The surface this binder covers is a patch of helices and loops on an HTH merR-type domain-containing protein from Moraxella, where hydrophobic side chains lie among polar ones. The binder is a 91-residue minibinder. Every structure and binding outcome here comes from computation, with no experimental measurement behind it.

Target sequence: MIKWLNIIEFANALGISRNTFKKYYLNAIPPQRKTGNRMYWTSDTVEKTIKQVQSGELIINTQSTHNINNI

Starting binder: NKKKEKKKLRSLRKQIRIQIRTVVNVFTNKKKGPSIRSVRRILRRLVRRLLRRFAKLLKSKKQRRKLRRFARRMARKYFRRFVKIYKKKKQ

Structure prediction before any mutation:
Amino acid sequence: MIKWLNIIEFANALGISRNTFKKYYLNAIPPQRKTGNRMYWTSDTVEKTIKQVQSGELIINTQSTHNINNI
Amino acid sequence: NKKKEKKKLRSLRKQIRIQIRTVVNVFTNKKKGPSIRSVRRILRRLVRRLLRRFAKLLKSKKQRRKLRRFARRMARKYFRRFVKIYKKKKQ
């Protein structure tokens, strides 16, 4: 059975606020399922992200690839 | 322009702080987390990767030094926080 996590649950798993998740992580880890404004990720994706953070492999940029200093 | 470069430094500091804090929070939230030695190693590696990516965005050698010092200070700060919490869990 596939378990789905919302943005609050994902942010809690990373130990950050919802607003911090939206600002720094959302563009790097777009939702796998979206119903209106509600965003969802599988538990497998959340665990993979946590492992990438634990290994130090995940590095994010603010403003995503659309940053004015990044062409 | 010095004003624009200072704004960039502040933004990069925020990103570094957030990413270091996030790594530590993930480890702190685990019931069975990594050893203190492992966390130290991971944070050292993370700082190196962050500086490699972010320092080149700064033109000034002085500002690159400021960013490096800040990143190391944040890593030490959150590492100490992890150690405190880790030791409390062992009680």

At the start, the binder's first helix lies across target L14, G15, I16, T20, Y24, Y25, V53, Q54 and I60, while its second meets target Q54, G56, E57 and I59. Each trial makes one or more swaps in the template, the best design so far, and is judged against it.

Q: Is the interaction with the target likely to be reinforced by Q19N?

A: No, it is likely undermined. Binder Q19, in the first helix, rests against target I60. With asparagine, the binder can no longer be placed reliably on the target. The amide remains but the side chain is one carbon shorter, so reach may matter here. The template keeps Q19.

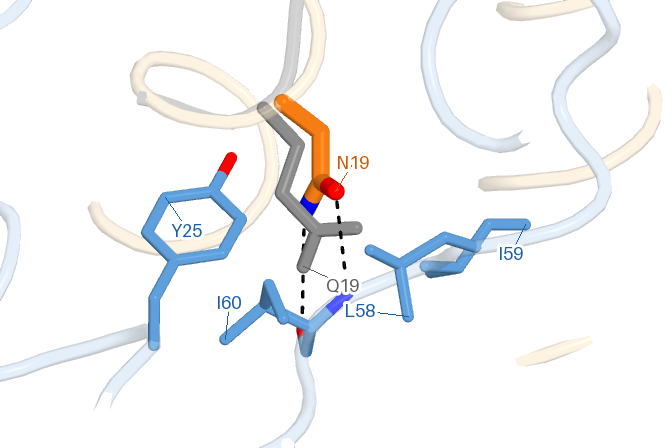
Q19N near target Y25, L58, I59 and I60, with the old side chain in gray, the new one in orange and target residues in blue. The close-ups each come from a single predicted structure, whose polar contacts are dashed; only those that persist from model to model count as bonds in the text.

Q: How does binding shift, if at all, with I42M/F54M?

A: Predicted binding hardly shifts. In the second helix, binder I42 leans on target Q54, a contact methionine does not hold, and position 54 has no lasting contact before or after. The binder moves: its Q15 reaches target I60, its V23 reaches target Q54, and its R49 trades a backbone hydrogen bond at target G56 for one at S55. These changes may offset each other, and neither swap is kept.

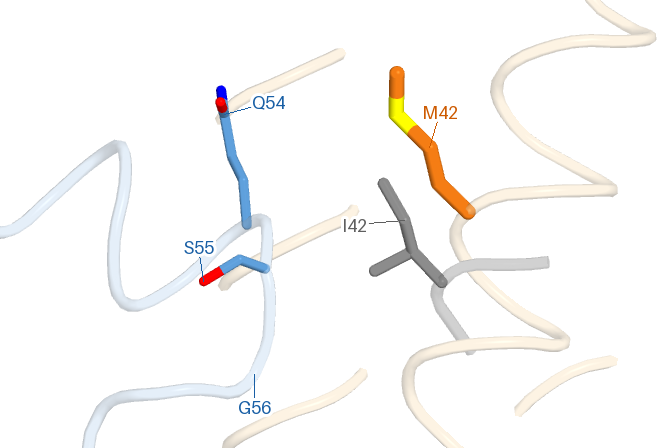
I42M beside target Q54, S55 and G56.

Q: Consider R53L. Does it raise, lower or preserve binding?

A: It raises predicted binding. Arginine and leucine at this second-helix position both lie against target I59, and binder F54 now meets target N61 as well. A compact hydrocarbon side chain probably suits the isoleucine better than a long, charged one. R53L enters the template.

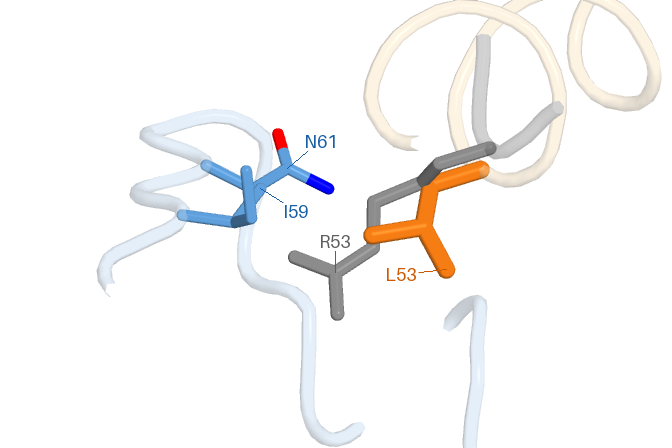
R53L beside target I59 and N61.

Q: Is the interaction likely to be reinforced by S11Q/F54Y?

A: No, it is likely undermined badly. In the current template, binder S11 of the first helix hydrogen-bonds to target Q63, which glutamine fails to do. Y54 exchanges the phenylalanine's contact with target N61 for a hydrogen bond to the I60 backbone. Binder Q19 gains contact with target I59, but binder Q15 loses its bond to the target T62 backbone. Disturbing the hold on this loop may be the cost, though neither swap can be singled out. Both are dropped.

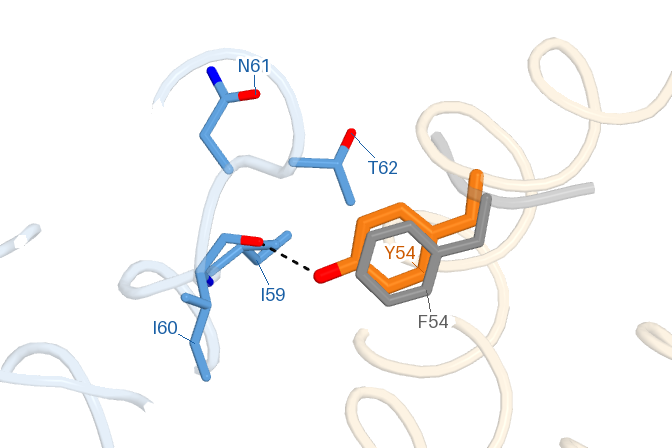
F54Y beside target I59, I60, N61 and T62.

Q: How does binding shift with Q19N, now that L53 is present?

A: It is predicted to shift sharply downward. Binder Q19 here both touches target I60 and hydrogen-bonds to its backbone. Asparagine keeps the bond but leans on I59 instead, and binder V26 loses target V53. A shorter side chain may make that bond only by pulling the helix out of position. Q19 stays.

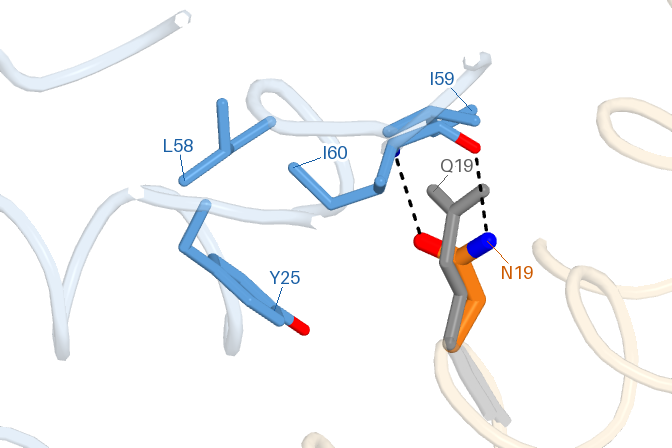
Q19N near target Y25, L58, I59 and I60.

Q: Does I42H raise, lower or preserve binding?

A: It lowers predicted binding. Histidine only grazes target Q54, where isoleucine sits against it. Binder R49 gains target G56 but loses I59, and binder V26 parts from target V53. The ring may be awkward to fit at this helix end, and the swap is discarded.

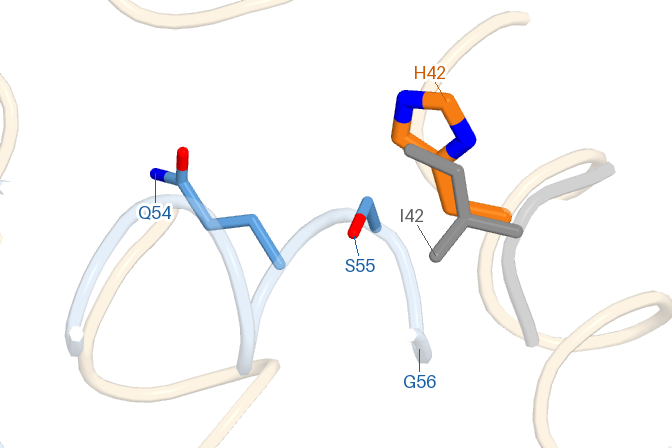
I42H beside target Q54, S55 and G56.

Q: Is Q15K/Q19L likely to reinforce the interaction?

A: No, it is likely weakened greatly. Binder Q15, in the first helix, lies against target Y24 and T62 and hydrogen-bonds to both the side chain and backbone of T62, while Q19 bonds to the target I60 backbone. The variant has no dependable modelled position. Lysine cannot accept a hydrogen bond and leucine's side chain makes none, so either could be responsible. Both glutamines stay.

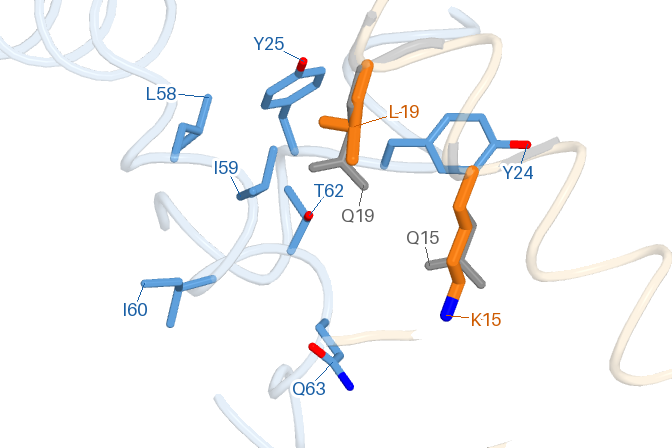
Q15K/Q19L near target Y24, Y25, I60 and T62.

Q: Which way does binding shift, if at all, with N25Y?

A: It shifts far downward in the prediction. Binder N25, in the first helix, nestles against target G15 and hydrogen-bonds to its backbone. With tyrosine, no trustworthy complex emerges. Glycine lets a small amide come close to the main chain, where a large ring probably cannot follow. N25 stays.

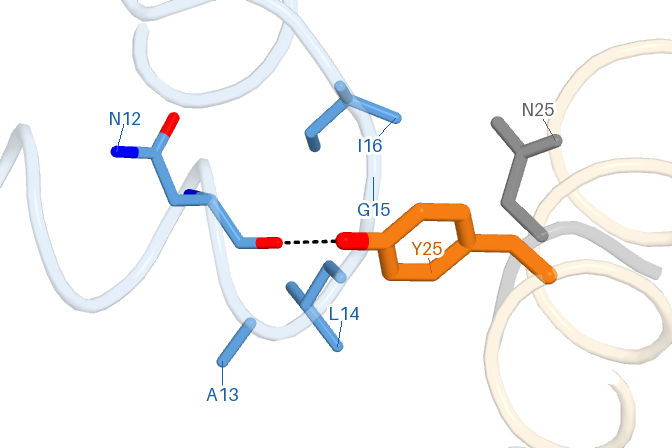
N25Y beside target A13, L14, G15 and I16.

Q: Consider Q19I/V23G. Is binding raised, lowered or preserved?

A: Predicted binding is lowered substantially, and the binder's placement becomes uncertain. Isoleucine cannot supply Q19's hydrogen bond to target I60. Glycine removes the side chain that binder V23 sets against target V53, and it tends to loosen a helix. Their separate effects are unknown, and neither is kept.

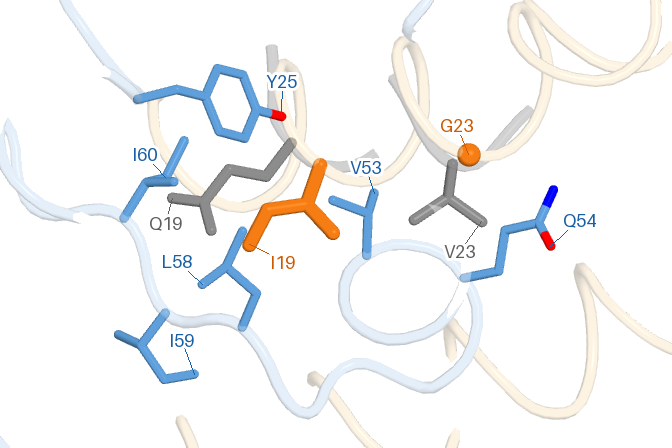
Q19I/V23G near target V53, Q54, I59 and I60.

Q: Is the interaction likely to be reinforced by R21A?

A: No, it is likely undermined severely. Binder R21, in the first helix, only brushes target T20, yet the alanine variant has no convincing docked arrangement. So faint a contact does not explain the loss. R21 stays.

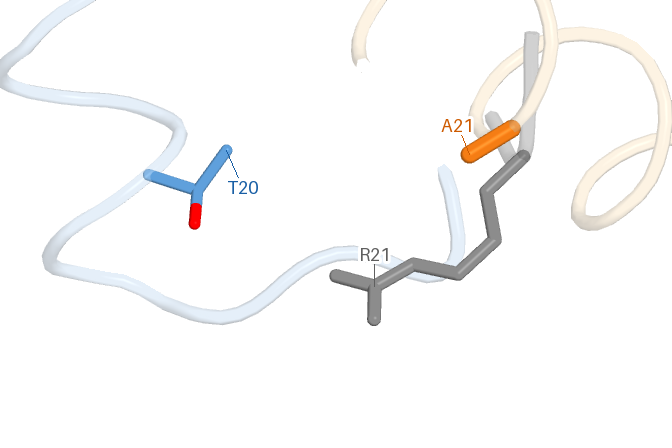
R21A near target T20.

Q: How does binding respond to I42N?

A: It is predicted to shift strongly upward. Asparagine gives up the isoleucine's firm contact with target Q54 and just skims Q54 and S55. Binder R49 gains a hydrogen bond to the target S55 backbone and contact with G56, while binder T22 and V26 stop resting on target Y25 and V53, respectively. The contacts do not fully explain so large a gain, but a small polar residue may suit this polar helix end better than isoleucine, methionine or histidine. I42N joins the template.

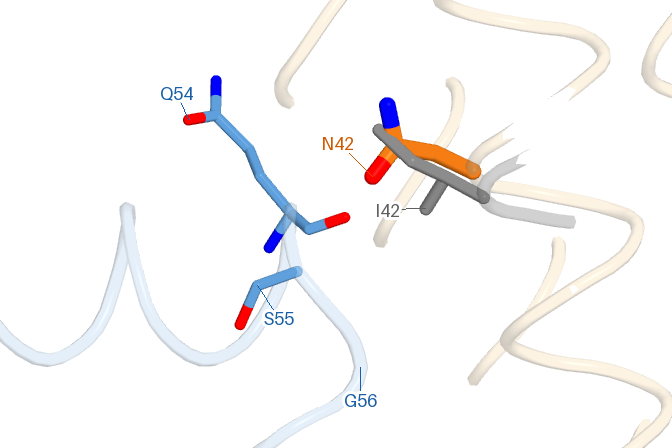
I42N beside target Q54, S55 and G56.

Q: Does Q19Y/R49Y raise, lower or preserve binding?

A: It lowers predicted binding steeply, leaving no well-defined complex. In the template, binder Q19 bonds to target I60, and R49 of the second helix bonds to the backbone of target S55 and G56 while lying along G56 and I59. Stiff rings may be unable to copy what these flexible side chains do, though the blame cannot be divided. Both swaps are dropped.

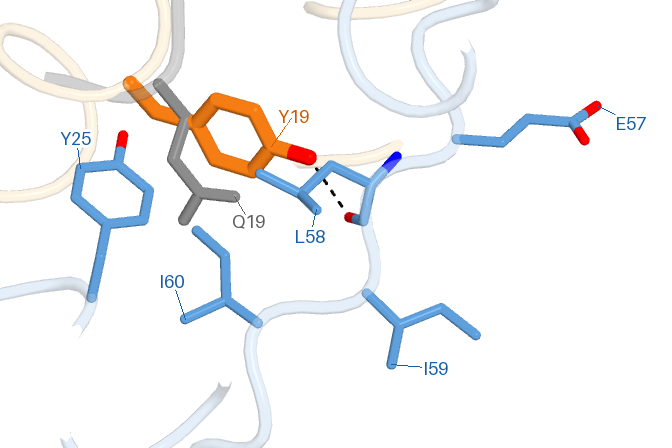
Q19Y near target Y25, L58, I59 and I60.

Q: Is V26R likely to reinforce the interaction?

A: No, it is likely undermined heavily. Binder V26, in the first helix, fits against target L14 and Q54. With arginine, the binder finds no reliable seat, probably because a long, charged side chain is ill suited to this tight, partly hydrophobic spot. V26 stays.

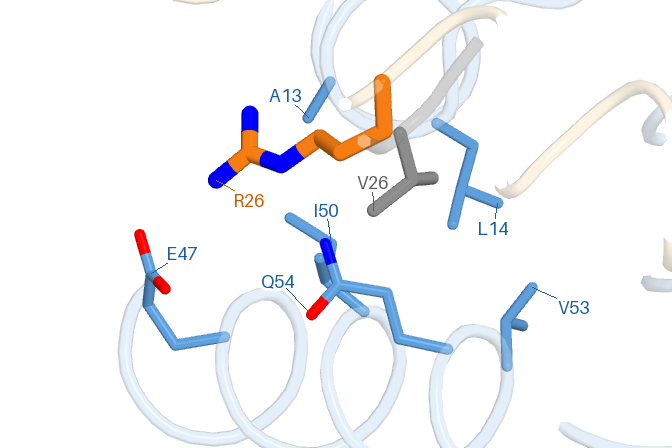
V26R near target L14, I50, V53 and Q54.

Q: How does binding shift, if at all, with N29R/N42S?

A: It shifts upward in the prediction. Binder N29, late in the first helix, only skirts target N12, A13 and G15, whereas arginine hydrogen-bonds to the N12 backbone and lies against G15. S42 turns a glancing contact into a hydrogen bond with the target Q54 backbone. Binder V26 regains target V53, and binder R49 gives up its S55 bond and its packing against G56 to touch target E57 and bond to its backbone. Both new residues may help by pairing with exposed backbone, but neither is tested alone. Both enter the template.

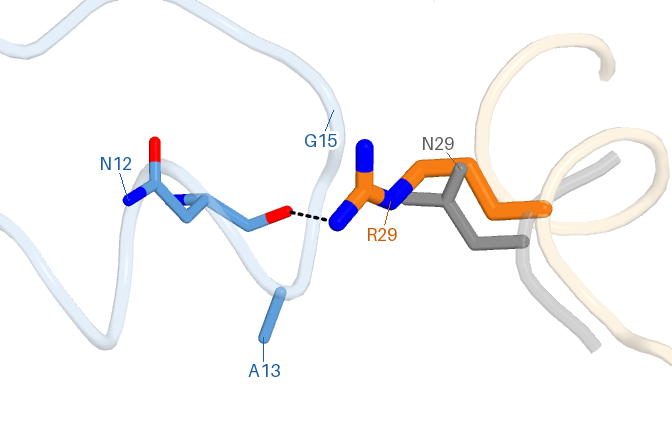
N29R beside target N12, A13 and G15.

Q: Consider Q63N in the binder. Does it raise, lower or preserve binding?

A: It roughly preserves predicted binding. This position is in the binder's third helix, and neither amide makes lasting contact with the target, which probably explains the indifference. The template is unchanged.

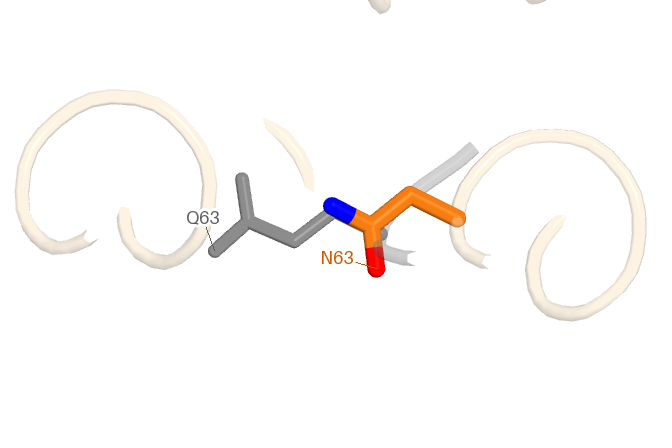
Q63N in the binder, with no target residue close enough to be drawn.

Q: Is the interaction likely to be reinforced by Q15D/L57Q?

A: No, it is likely undermined. D15 still touches target Y24 and T62 and hydrogen-bonds to both, but lacks glutamine's bond to the T62 backbone. Binder L57, in the second helix, rests on target Q63, while Q57 merely grazes N61 and Q63. Binder T22 and S42 lose their hydrogen bonds, and V26 loses target V53. Binder R49 gains target G56, but binder K14 comes near the like-charged target K23. The loss may be spread across the interface, and neither swap is kept.

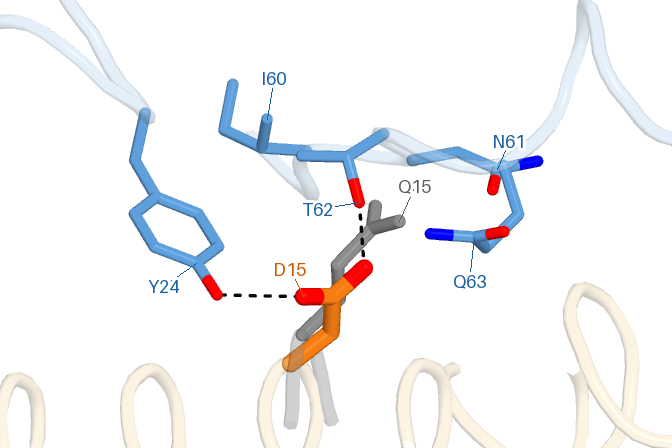
Q15D near target Y24, N61, T62 and Q63.

Q: How does binding shift with Q19N in the template carrying R29 and S42?

A: It is predicted to shift steeply downward. Asparagine keeps the contact and backbone bond with target I60 and adds I59, and binder Q15 picks up target N61. However, binder S42 loses its bond to target Q54, and binder R49 lets go of target E57. The shorter side chain again seems to hold on locally at a cost elsewhere. Q19 stays.

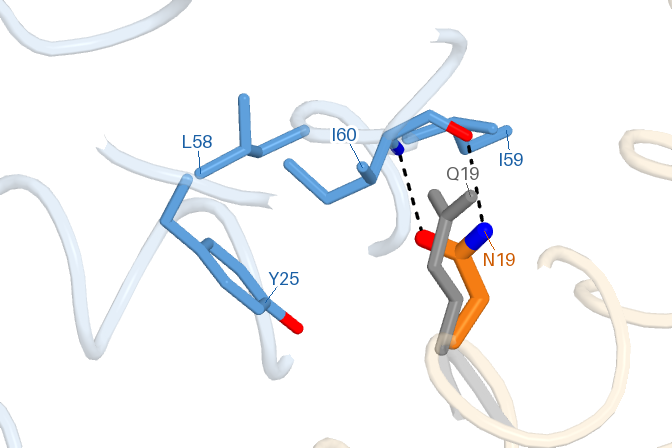
Q19N near target Y25, L58, I59 and I60.

Q: Does K14Q raise, lower or preserve binding?

A: Predicted binding is about preserved. Lysine and glutamine at this first-helix position both make only passing contact with target Y24, so the charge seems to matter little. The template keeps K14.

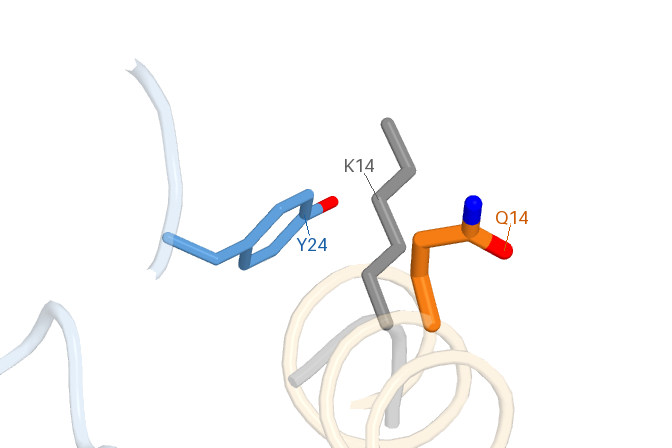
K14Q near target Y24.

The best design overall carries N29R/I42S/R53L, with position 42 changed by way of asparagine. It is predicted to bind far better than the start, and its interface is modelled with confidence.

Final binder: NKKKEKKKLRSLRKQIRIQIRTVVNVFTRKKKGPSIRSVRRSLRRLVRRLLRLFAKLLKSKKQRRKLRRFARRMARKYFRRFVKIYKKKKQ

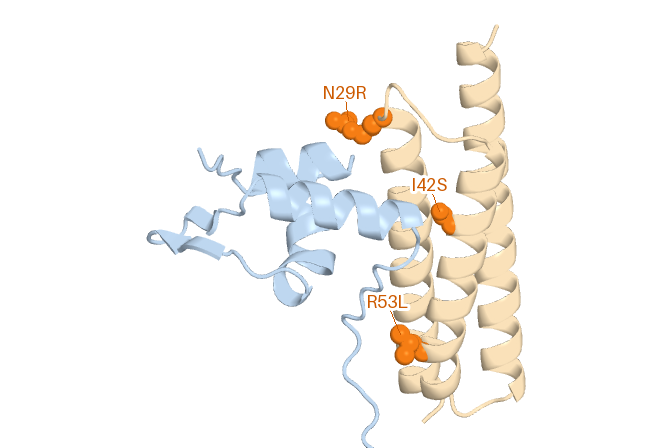
The whole final complex, with the target in pale blue, the binder in pale orange and the side chains that differ from the start as orange spheres.

For this target, the predictions favor polar side chains that reach its exposed backbone. Binder Q19 bonds to target I60, Q15 to T62, N25 to G15, R29 to N12, S42 to Q54, and R49 to G56 and E57. The evidence is firmest for glutamine at 19, where asparagine does worse in every setting tried, and for a small polar residue at 42. The cases for Q15, R29 and R49 rest on contacts and paired swaps.

Between these bonds, the predictions favor compact hydrophobic residues: binder V23 and V26 against target V53, V26 also against L14, and L50 and L53 against I59. At the edges, binder R45 forms a salt bridge with target E57, and binder S11 and L57 meet target Q63.

They disfavor tyrosine at binder position 25, arginine at 26, histidine at 42 and alanine at 21, the last for reasons the contacts leave open. Binder positions 14 and 63 appear to tolerate the mild polar swaps tried.